User: The target is the C2 domain of Copine-B from Dictyostelium discoideum: ETGVIEITAEEIRETGHNFLFKINGTKLDKKDLFTSDPYFKIYKTSSSGNVLVYQSVVIKNTLNPNYEPVMMKLEELNNGDMFRELVFEFWDHDSVGEHDFIGLFTTNADTVLKGITREFPLIN

The starting binder is an antibody Fv: VH: QVQLVQSGAEVKKPGASVKVSCKAFGYLFLDSKIHWVRQAPGQGLEWVGWIDPFFLEINYAQKFQGRVTMTRDTSISTAYMELSRLRSDDTAVYYCARRDKFDKADVIWGQGTMVTVSS VL: DIQMTQSPSSVSASVGDRVTIACRASESISNKLNWYQQRPGKAPQLLIYAADKLGSGVPSRFSGSGSGTDFTLTINSLQPEDFATYYCQQRVDVFPTFGGGTKLEIK

In silico complex, binder last:
Amino acid sequence: ETGVIEITAEEIRETGHNFLFKINGTKLDKKDLFTSDPYFKIYKTSSSGNVLVYQSVVIKNTLNPNYEPVMMKLEELNNGDMFRELVFEFWDHDSVGEHDFIGLFTTNADTVLKGITREFPLIN
Amino acid sequence: QVQLVQSGAEVKKPGASVKVSCKAFGYLFLDSKIHWVRQAPGQGLEWVGWIDPFFLEINYAQKFQGRVTMTRDTSISTAYMELSRLRSDDTAVYYCARRDKFDKADVIWGQGTMVTVSS
Amino acid sequence: DIQMTQSPSSVSASVGDRVTIACRASESISNKLNWYQQRPGKAPQLLIYAADKLGSGVPSRFSGSGSGTDFTLTINSLQPEDFATYYCQQRVDVFPTFGGGTKLEIK
Repeated sequence: ETGVIEITAEEIRETGHNFLFKINGTKLDKKDLFTSDPYFKIYKTSSSGNVLVYQSVVIKNTLNPNYEPVMMKLEELNNGDMFRELVFEFWDHDSVGEHDFIGLFTTNADTVLKGITREFPLIN
Repeated sequence: QVQLVQSGAEVKKPGASVKVSCKAFGYLFLDSKIHWVRQAPGQGLEWVGWIDPFFLEINYAQKFQGRVTMTRDTSISTAYMELSRLRSDDTAVYYCARRDKFDKADVIWGQGTMVTVSS
Repeated sequence: DIQMTQSPSSVSASVGDRVTIACRASESISNKLNWYQQRPGKAPQLLIYAADKLGSGVPSRFSGSGSGTDFTLTINSLQPEDFATYYCQQRVDVFPTFGGGTKLEIK
């Protein structure tokens, strides 16, 4: 069973070059848990390794989180390269133990903005 | 190469404080908790606590509650452990350690920092 | 608190011997047990995780077994570099605890 992430996004040019995106998750299960405290991280890839560019808030006690929209400068997200690979990692937060990995997917800003693919299955 | 590099040896008098640093290389510092473990001469390993450097969540072993403070500086990928009101039985090597966020087989320890508490 | 008891506290053995070290938890910890090797003057190194899985780069002469409360570390065909102290550690709760250690001396 694999959770699915829906992402929609918009490119904003009026006050700089920004990426506005909205993320929702469905069935963010791991290890057959009945509930989860999901959060996600976004990394940009580079020849020297991945760089963390965003981490979401934790939404408590849900398998189907709806995150508030996020505005980021494209320079910070992808160094201005709409085809730079971005890694989205989803985790279950545990304040007293190890955080549990739910899954990940990869995409880029161009794919998300075109909107042809809006849903991304998590790979674990 | 993943590596944890700790600050150098310290000699302290009873009642003083010591702050040991642990600098991370080769992985994203915010991705993993840093554990602190100590070992008195000729003795076994004793867990002191951990810090989650991103969420800034911290847990101390009950024995050290009230005397230990764990902090970090994300700009230089460094965790710190400060132990106050030192006693002679705090003489030990202090280690930091971290596990990879995915690979449970990938655990790295720092080289250790000797703290000697003597009059 | 989960208490970890190791036995024996020390053992002497010859190169080529099979050595078994025991670790007992005060309550069930499922398979959430690690073994560490510590050579004199060095930091500990992960040897076994999840009770029976080898850490990175660990020779196959090392093996772990057990579940629940009783665990063993076995070294098949002891080598001179295996002179070290071995610690078990439970990873069930927020406060991981170590066993007291077993010192392995090579005759």

How does it sit?

Expert: All structures and binding effects here are computed, not measured. Numbering is sequential along each chain; H: and L: mark the heavy and light chains, and unprefixed residues are the target's.

Heavy-chain loops cover a sheet bearing Y39, K41, Y43, E89 and W91, while both chains meet the loop from H93 to H99. This design is our reference until a variant outranks it.

User: L:P96 in CDR-L3 has no steady target contact. Predict the consequence of L:P96→R for engagement.

Expert: Probably no real change, so the reference stays. The arginine forms a salt bridge with E98, but H:W50 loses its packing against V96, possibly offsetting it.

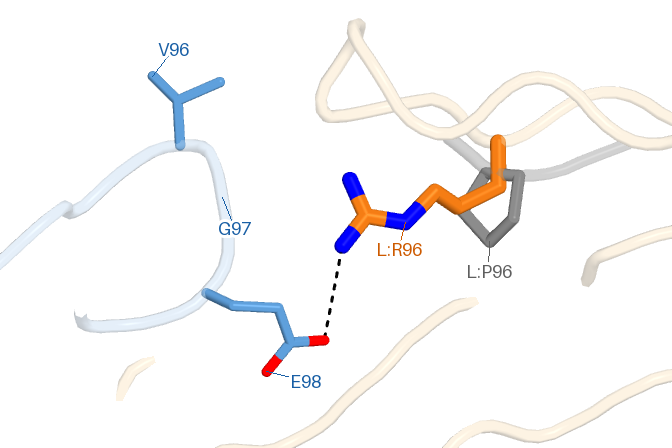
L:P96→R near V96, G97 and E98, with the old side chain gray, the new one orange and target residues blue. Each close-up shows one of several predicted models, with close polar atoms joined by dashes; the text goes by what most predictions agree on, which may be fewer bonds.

User: H:K33 in CDR-H1 hydrogen-bonds to the G97 backbone. Does H:K33→A reduce the binder's hold?

Expert: Yes, the predicted hold is greatly reduced. No reliable pose emerges, perhaps because alanine cannot supply that bond to the target loop.

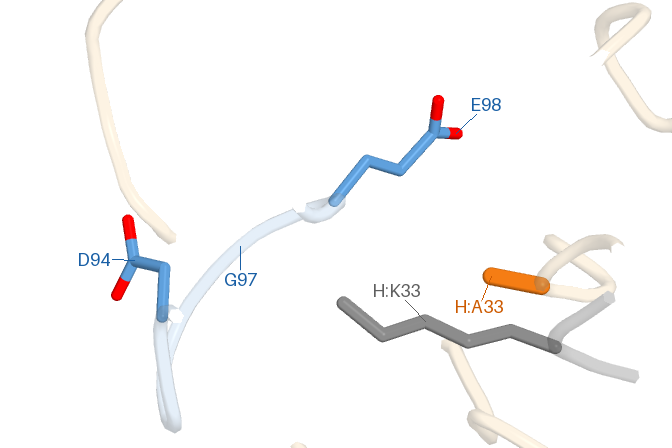
H:K33→A near D94, G97 and E98.

User: H:K101 in CDR-H3 bonds with Y43 and E89, rests against W91 and lies near K41. L:R91 in CDR-L3 pairs with E98. Say we make H:K101→W and L:R91→S. Gain, loss or no real change?

Expert: A large predicted loss, with no dependable pose. Removing both salt bridges may be responsible, but this variant cannot apportion the blame.

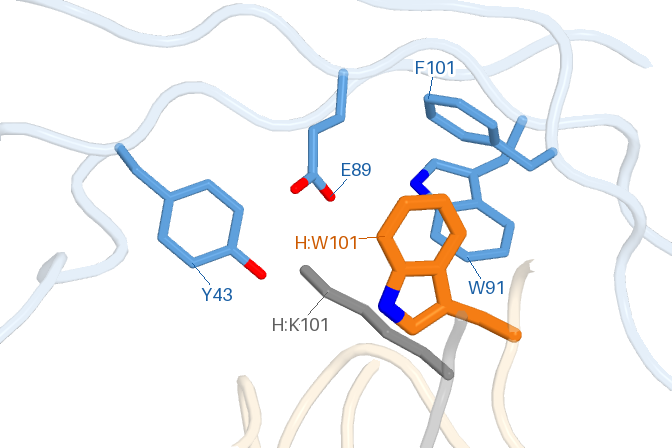
H:K101→W near Y43, E89, W91 and F101.

User: H:F55 in CDR-H2 nestles among Y39, V58, H93 and H99. Predict the effect of H:F55→L.

Expert: Probably much weaker engagement. The binder's placement becomes uncertain, suggesting that leucine, though hydrophobic, cannot fill this pocket as the flat ring does.

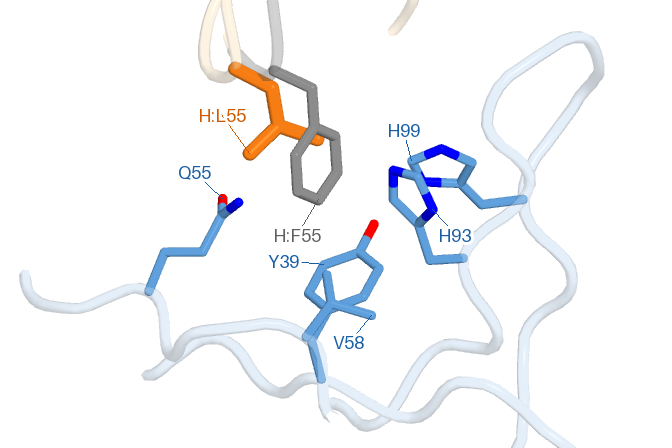
H:F55→L near Y39, V58, H93 and H99.

User: H:D31 in CDR-H1 makes a salt bridge with K41 and a hydrogen bond to Y43. Does H:D31→Y loosen the hold?

Expert: Yes, the computed hold is far weaker, without a credible pose. Tyrosine removes the charge complementing K41 and may crowd the site.

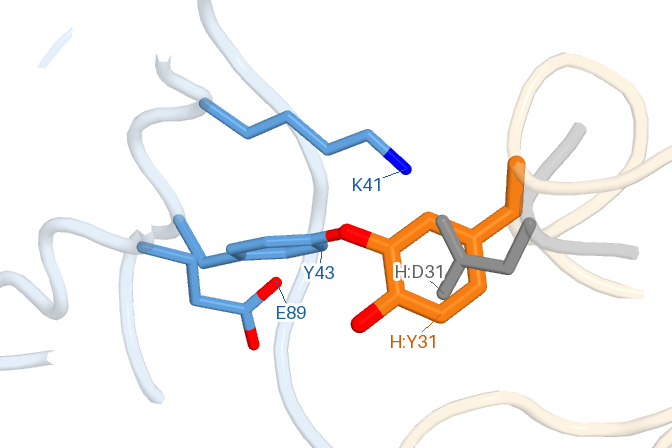
H:D31→Y near K41, Y43 and E89.

User: H:F55 occupies its pocket, while H:R99 in CDR-H3 only grazes E98. With H:F55→W and H:R99→P, is there a gain, a loss or neither?

Expert: A large predicted loss, and the pose is unresolved. Tryptophan may be too bulky, proline may distort CDR-H3, or both.

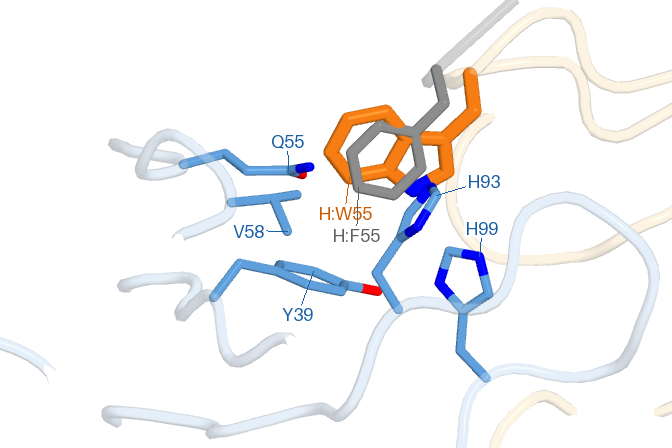
H:F55→W near Y39, V58, H93 and H99.

User: H:L28 in CDR-H1 lies against Y43. What do you predict for H:L28→T?

Expert: Probably stronger engagement, and this variant becomes the reference. Both H:T28 and H:L30 now rest against the target's L52. The smaller side chain may let CDR-H1 settle better on the sheet.

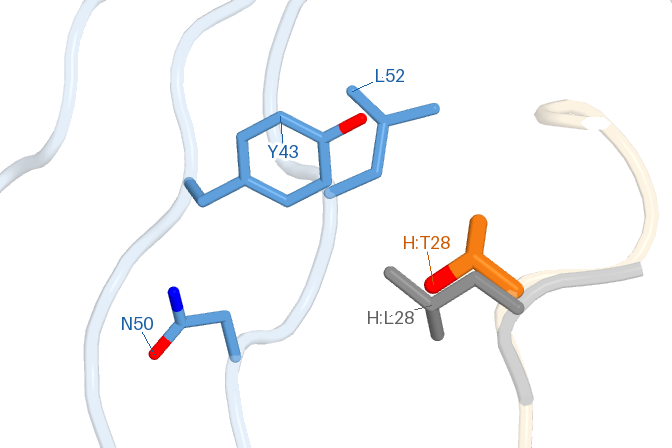
H:L28→T near Y43, N50 and L52.

User: H:K101 contacts E89, Y43 and W91, close to the like-charged K41. Does H:K101→E reduce the hold?

Expert: Yes, the modelled hold drops sharply, leaving no trustworthy pose. Glutamate might suit K41, but it probably turns attraction to E89 into repulsion.

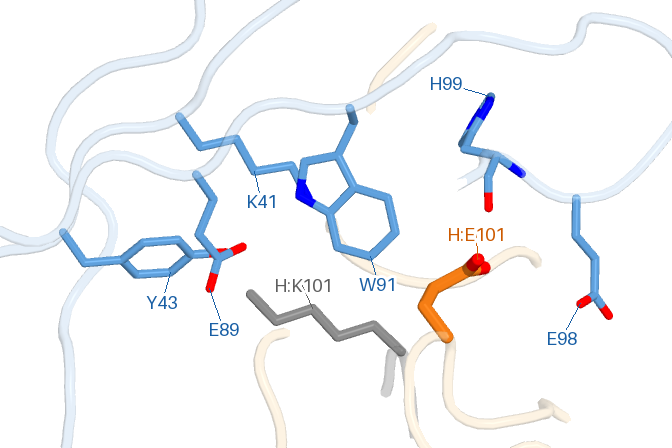
H:K101→E near K41, Y43, E89 and W91.

User: H:F54 in CDR-H2 leans on Q55. Say we introduce H:F54→A. Gain, loss or no real change?

Expert: A predicted gain, so it joins H:L28→T in the reference. Alanine only brushes Q55, and H:K101 no longer sits close to K41. That might ease repulsion, though the contacts do not clearly explain the gain.

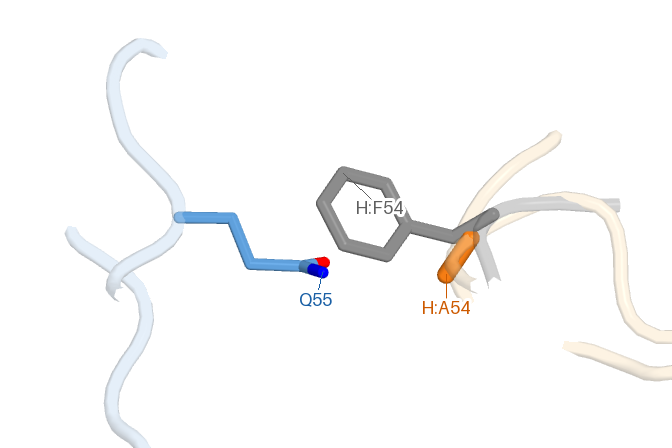
H:F54→A near Q55.

User: L:R91 has its salt bridge with E98. Predict the consequence of L:R91→L.

Expert: Probably about the same engagement, so the reference keeps arginine. Leucine makes no lasting contact, which suggests this bridge contributes little.

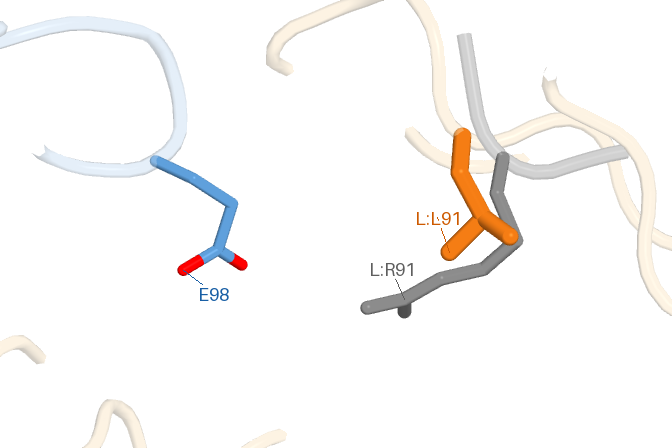
L:R91→L near E98.

User: In CDR-L3, L:V94 touches the target's V96, and L:P96 has no steady partner. Do L:V94→P and L:P96→R together reduce the hold?

Expert: No, the predicted hold becomes firmer, and both enter the reference. L:P94 keeps the V96 contact, while L:R96 scarcely reaches E98. Relocating the proline may shape the loop favorably. L:P96→R alone is predicted to be neutral in the starting design, but L:V94→P is untested alone, so the credit belongs to the pair.

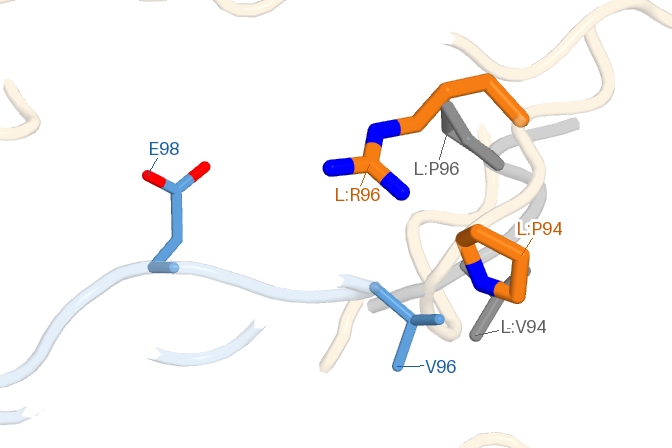
L:V94→P and L:P96→R near V96 and E98.

User: H:E57 in CDR-H2 hydrogen-bonds to H93 and lies against it and S95. Suppose we make H:E57→I. Gain, loss or neither?

Expert: A large predicted loss. Isoleucine retains only the S95 contact, and H:W50 comes away from V96. Losing the polar bond to H93 is a likely cause.

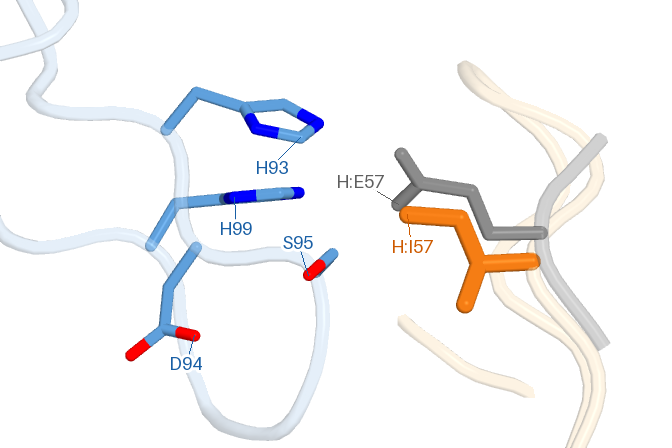
H:E57→I near H93, D94, S95 and H99.

User: H:N59 in CDR-H2 skims S95, and H:F102 in CDR-H3 sits against W91 and F101. Predict the effect of H:N59→D with H:F102→G.

Expert: Probably far weaker engagement, with no settled pose. Glycine gives up the aromatic packing, a plausible cause, although the added negative charge could also matter.

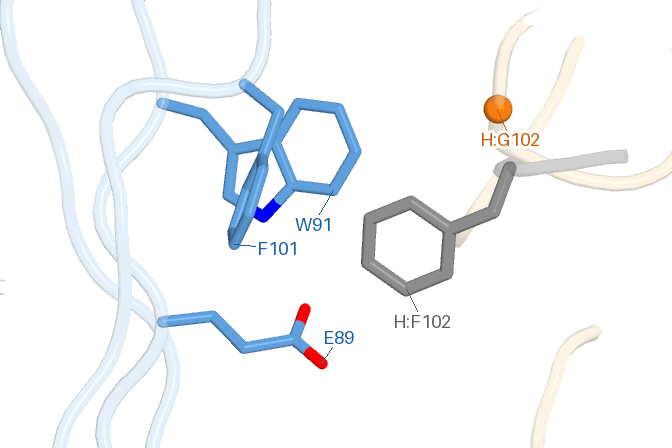
H:F102→G laid onto the reference pose, near E89, W91 and F101.

User: H:D31 engages K41 and Y43, and H:F55 fills its pocket. Do H:D31→W and H:F55→E weaken the hold?

Expert: Yes, the expected hold is much weaker, and the binder cannot be placed reliably. One substitution removes a salt bridge and the other puts a charge where a ring packed; either could be costly.

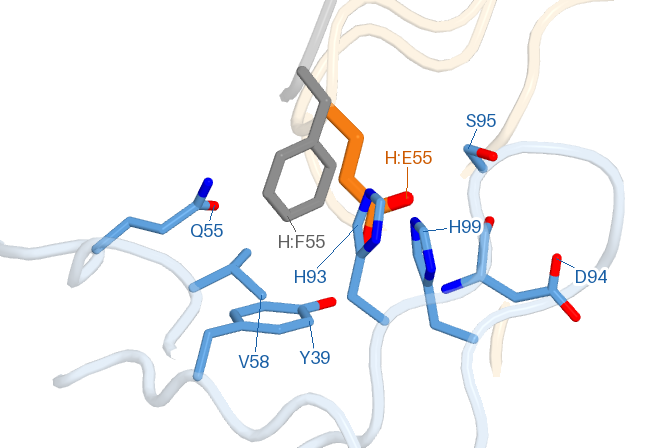
H:F55→E laid onto the reference pose, near Y39, V58, H93 and H99.

User: Say we make H:F55→Y, where the ring meets Y39, V58, H93 and H99. Gain, loss or no real change?

Expert: A large computed loss, with no convincing pose. Tyrosine adds only a hydroxyl, so the pocket may lack room or a bonding partner for it.

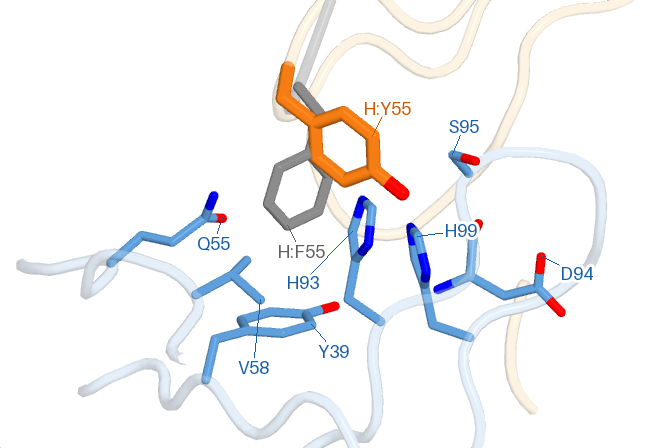
H:F55→Y laid onto the reference pose, near Y39, V58, H93 and H99.

User: H:F102 contacts W91 and F101, and L:D93 in CDR-L3 rests on G97. Predict the consequence of H:F102→Y with L:D93→S.

Expert: Probably weaker engagement. Tyrosine keeps the packing and adds a hydrogen bond to E89, while serine only grazes V96, G97 and E98. Looser loop contact or the cost of burying a hydroxyl may outweigh the new bond.

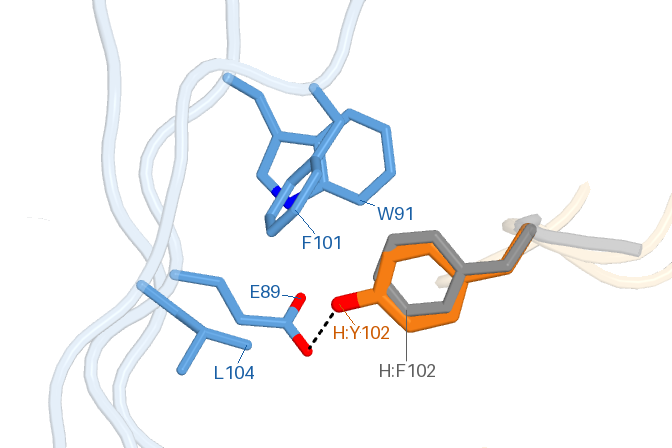
H:F102→Y near E89, W91, F101 and L104.

User: H:D52 in CDR-H2 hydrogen-bonds to H99. Does H:D52→L reduce the hold?

Expert: Yes, the predicted hold falls greatly. Leucine finds no stable contact, and the binder shifts. H:K104 gains bonds to the E98 backbone and D100, but H:T28 and H:L30 leave the target's L52, and H:D31 loses its bridge to K41. The aspartate probably helps set the binder's orientation.

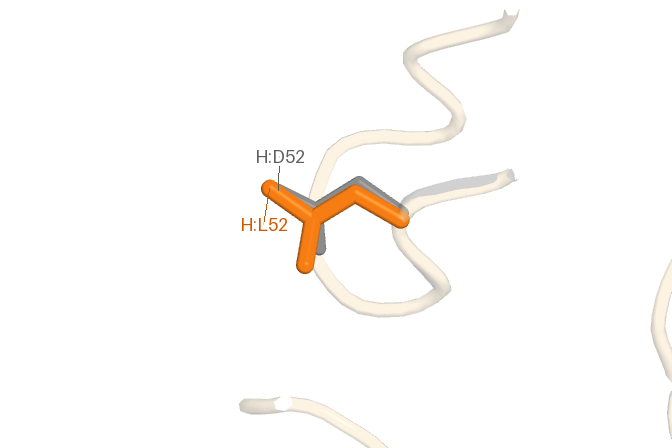
H:D52→L, with the reference binder laid onto the variant's pose.

User: Which design ranks best overall?

Expert: The one carrying H:L28→T, H:F54→A, L:V94→P and L:P96→R. It has a confidently modelled interface and is predicted to bind far better than the start: VH: QVQLVQSGAEVKKPGASVKVSCKAFGYTFLDSKIHWVRQAPGQGLEWVGWIDPAFLEINYAQKFQGRVTMTRDTSISTAYMELSRLRSDDTAVYYCARRDKFDKADVIWGQGTMVTVSS VL: DIQMTQSPSSVSASVGDRVTIACRASESISNKLNWYQQRPGKAPQLLIYAADKLGSGVPSRFSGSGSGTDFTLTINSLQPEDFATYYCQQRVDPFRTFGGGTKLEIK

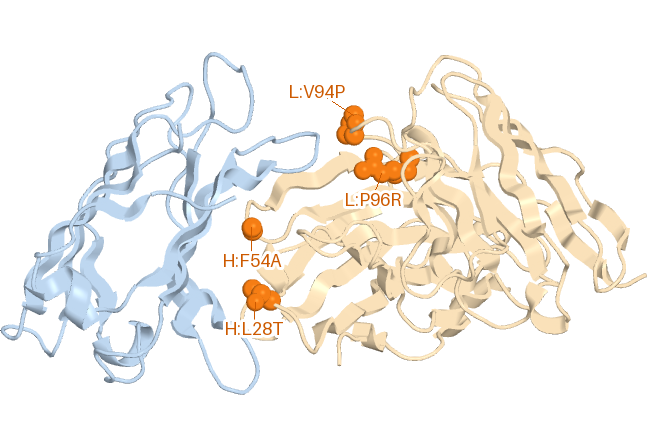
The final complex, with the target pale blue, the binder pale orange and side chains that differ from the start as orange spheres.

User: What does this target want from a binder?

Expert: The predictions favor phenylalanine at H:55, in the pocket of Y39, V58, H93 and H99, where even leucine and tyrosine fare badly. They also favor matched polar partners: H:D31 for K41 and Y43, H:K101 for E89 and Y43, H:K33 for G97 and E98, H:D52 for H99, and H:E57 for H93. An aromatic ring at H:102 appears to suit W91 and F101, though that evidence comes from paired substitutions.

Around this core, they favor smaller side chains, threonine at H:28 and alanine at H:54, along with L:P94 and L:R96 together. The salt bridge from L:R91 looks dispensable. The predictions argue against replacing the heavy chain's charged anchors with hydrophobic residues, reversing the charge at H:101, or assuming that an extra bond improves predicted binding.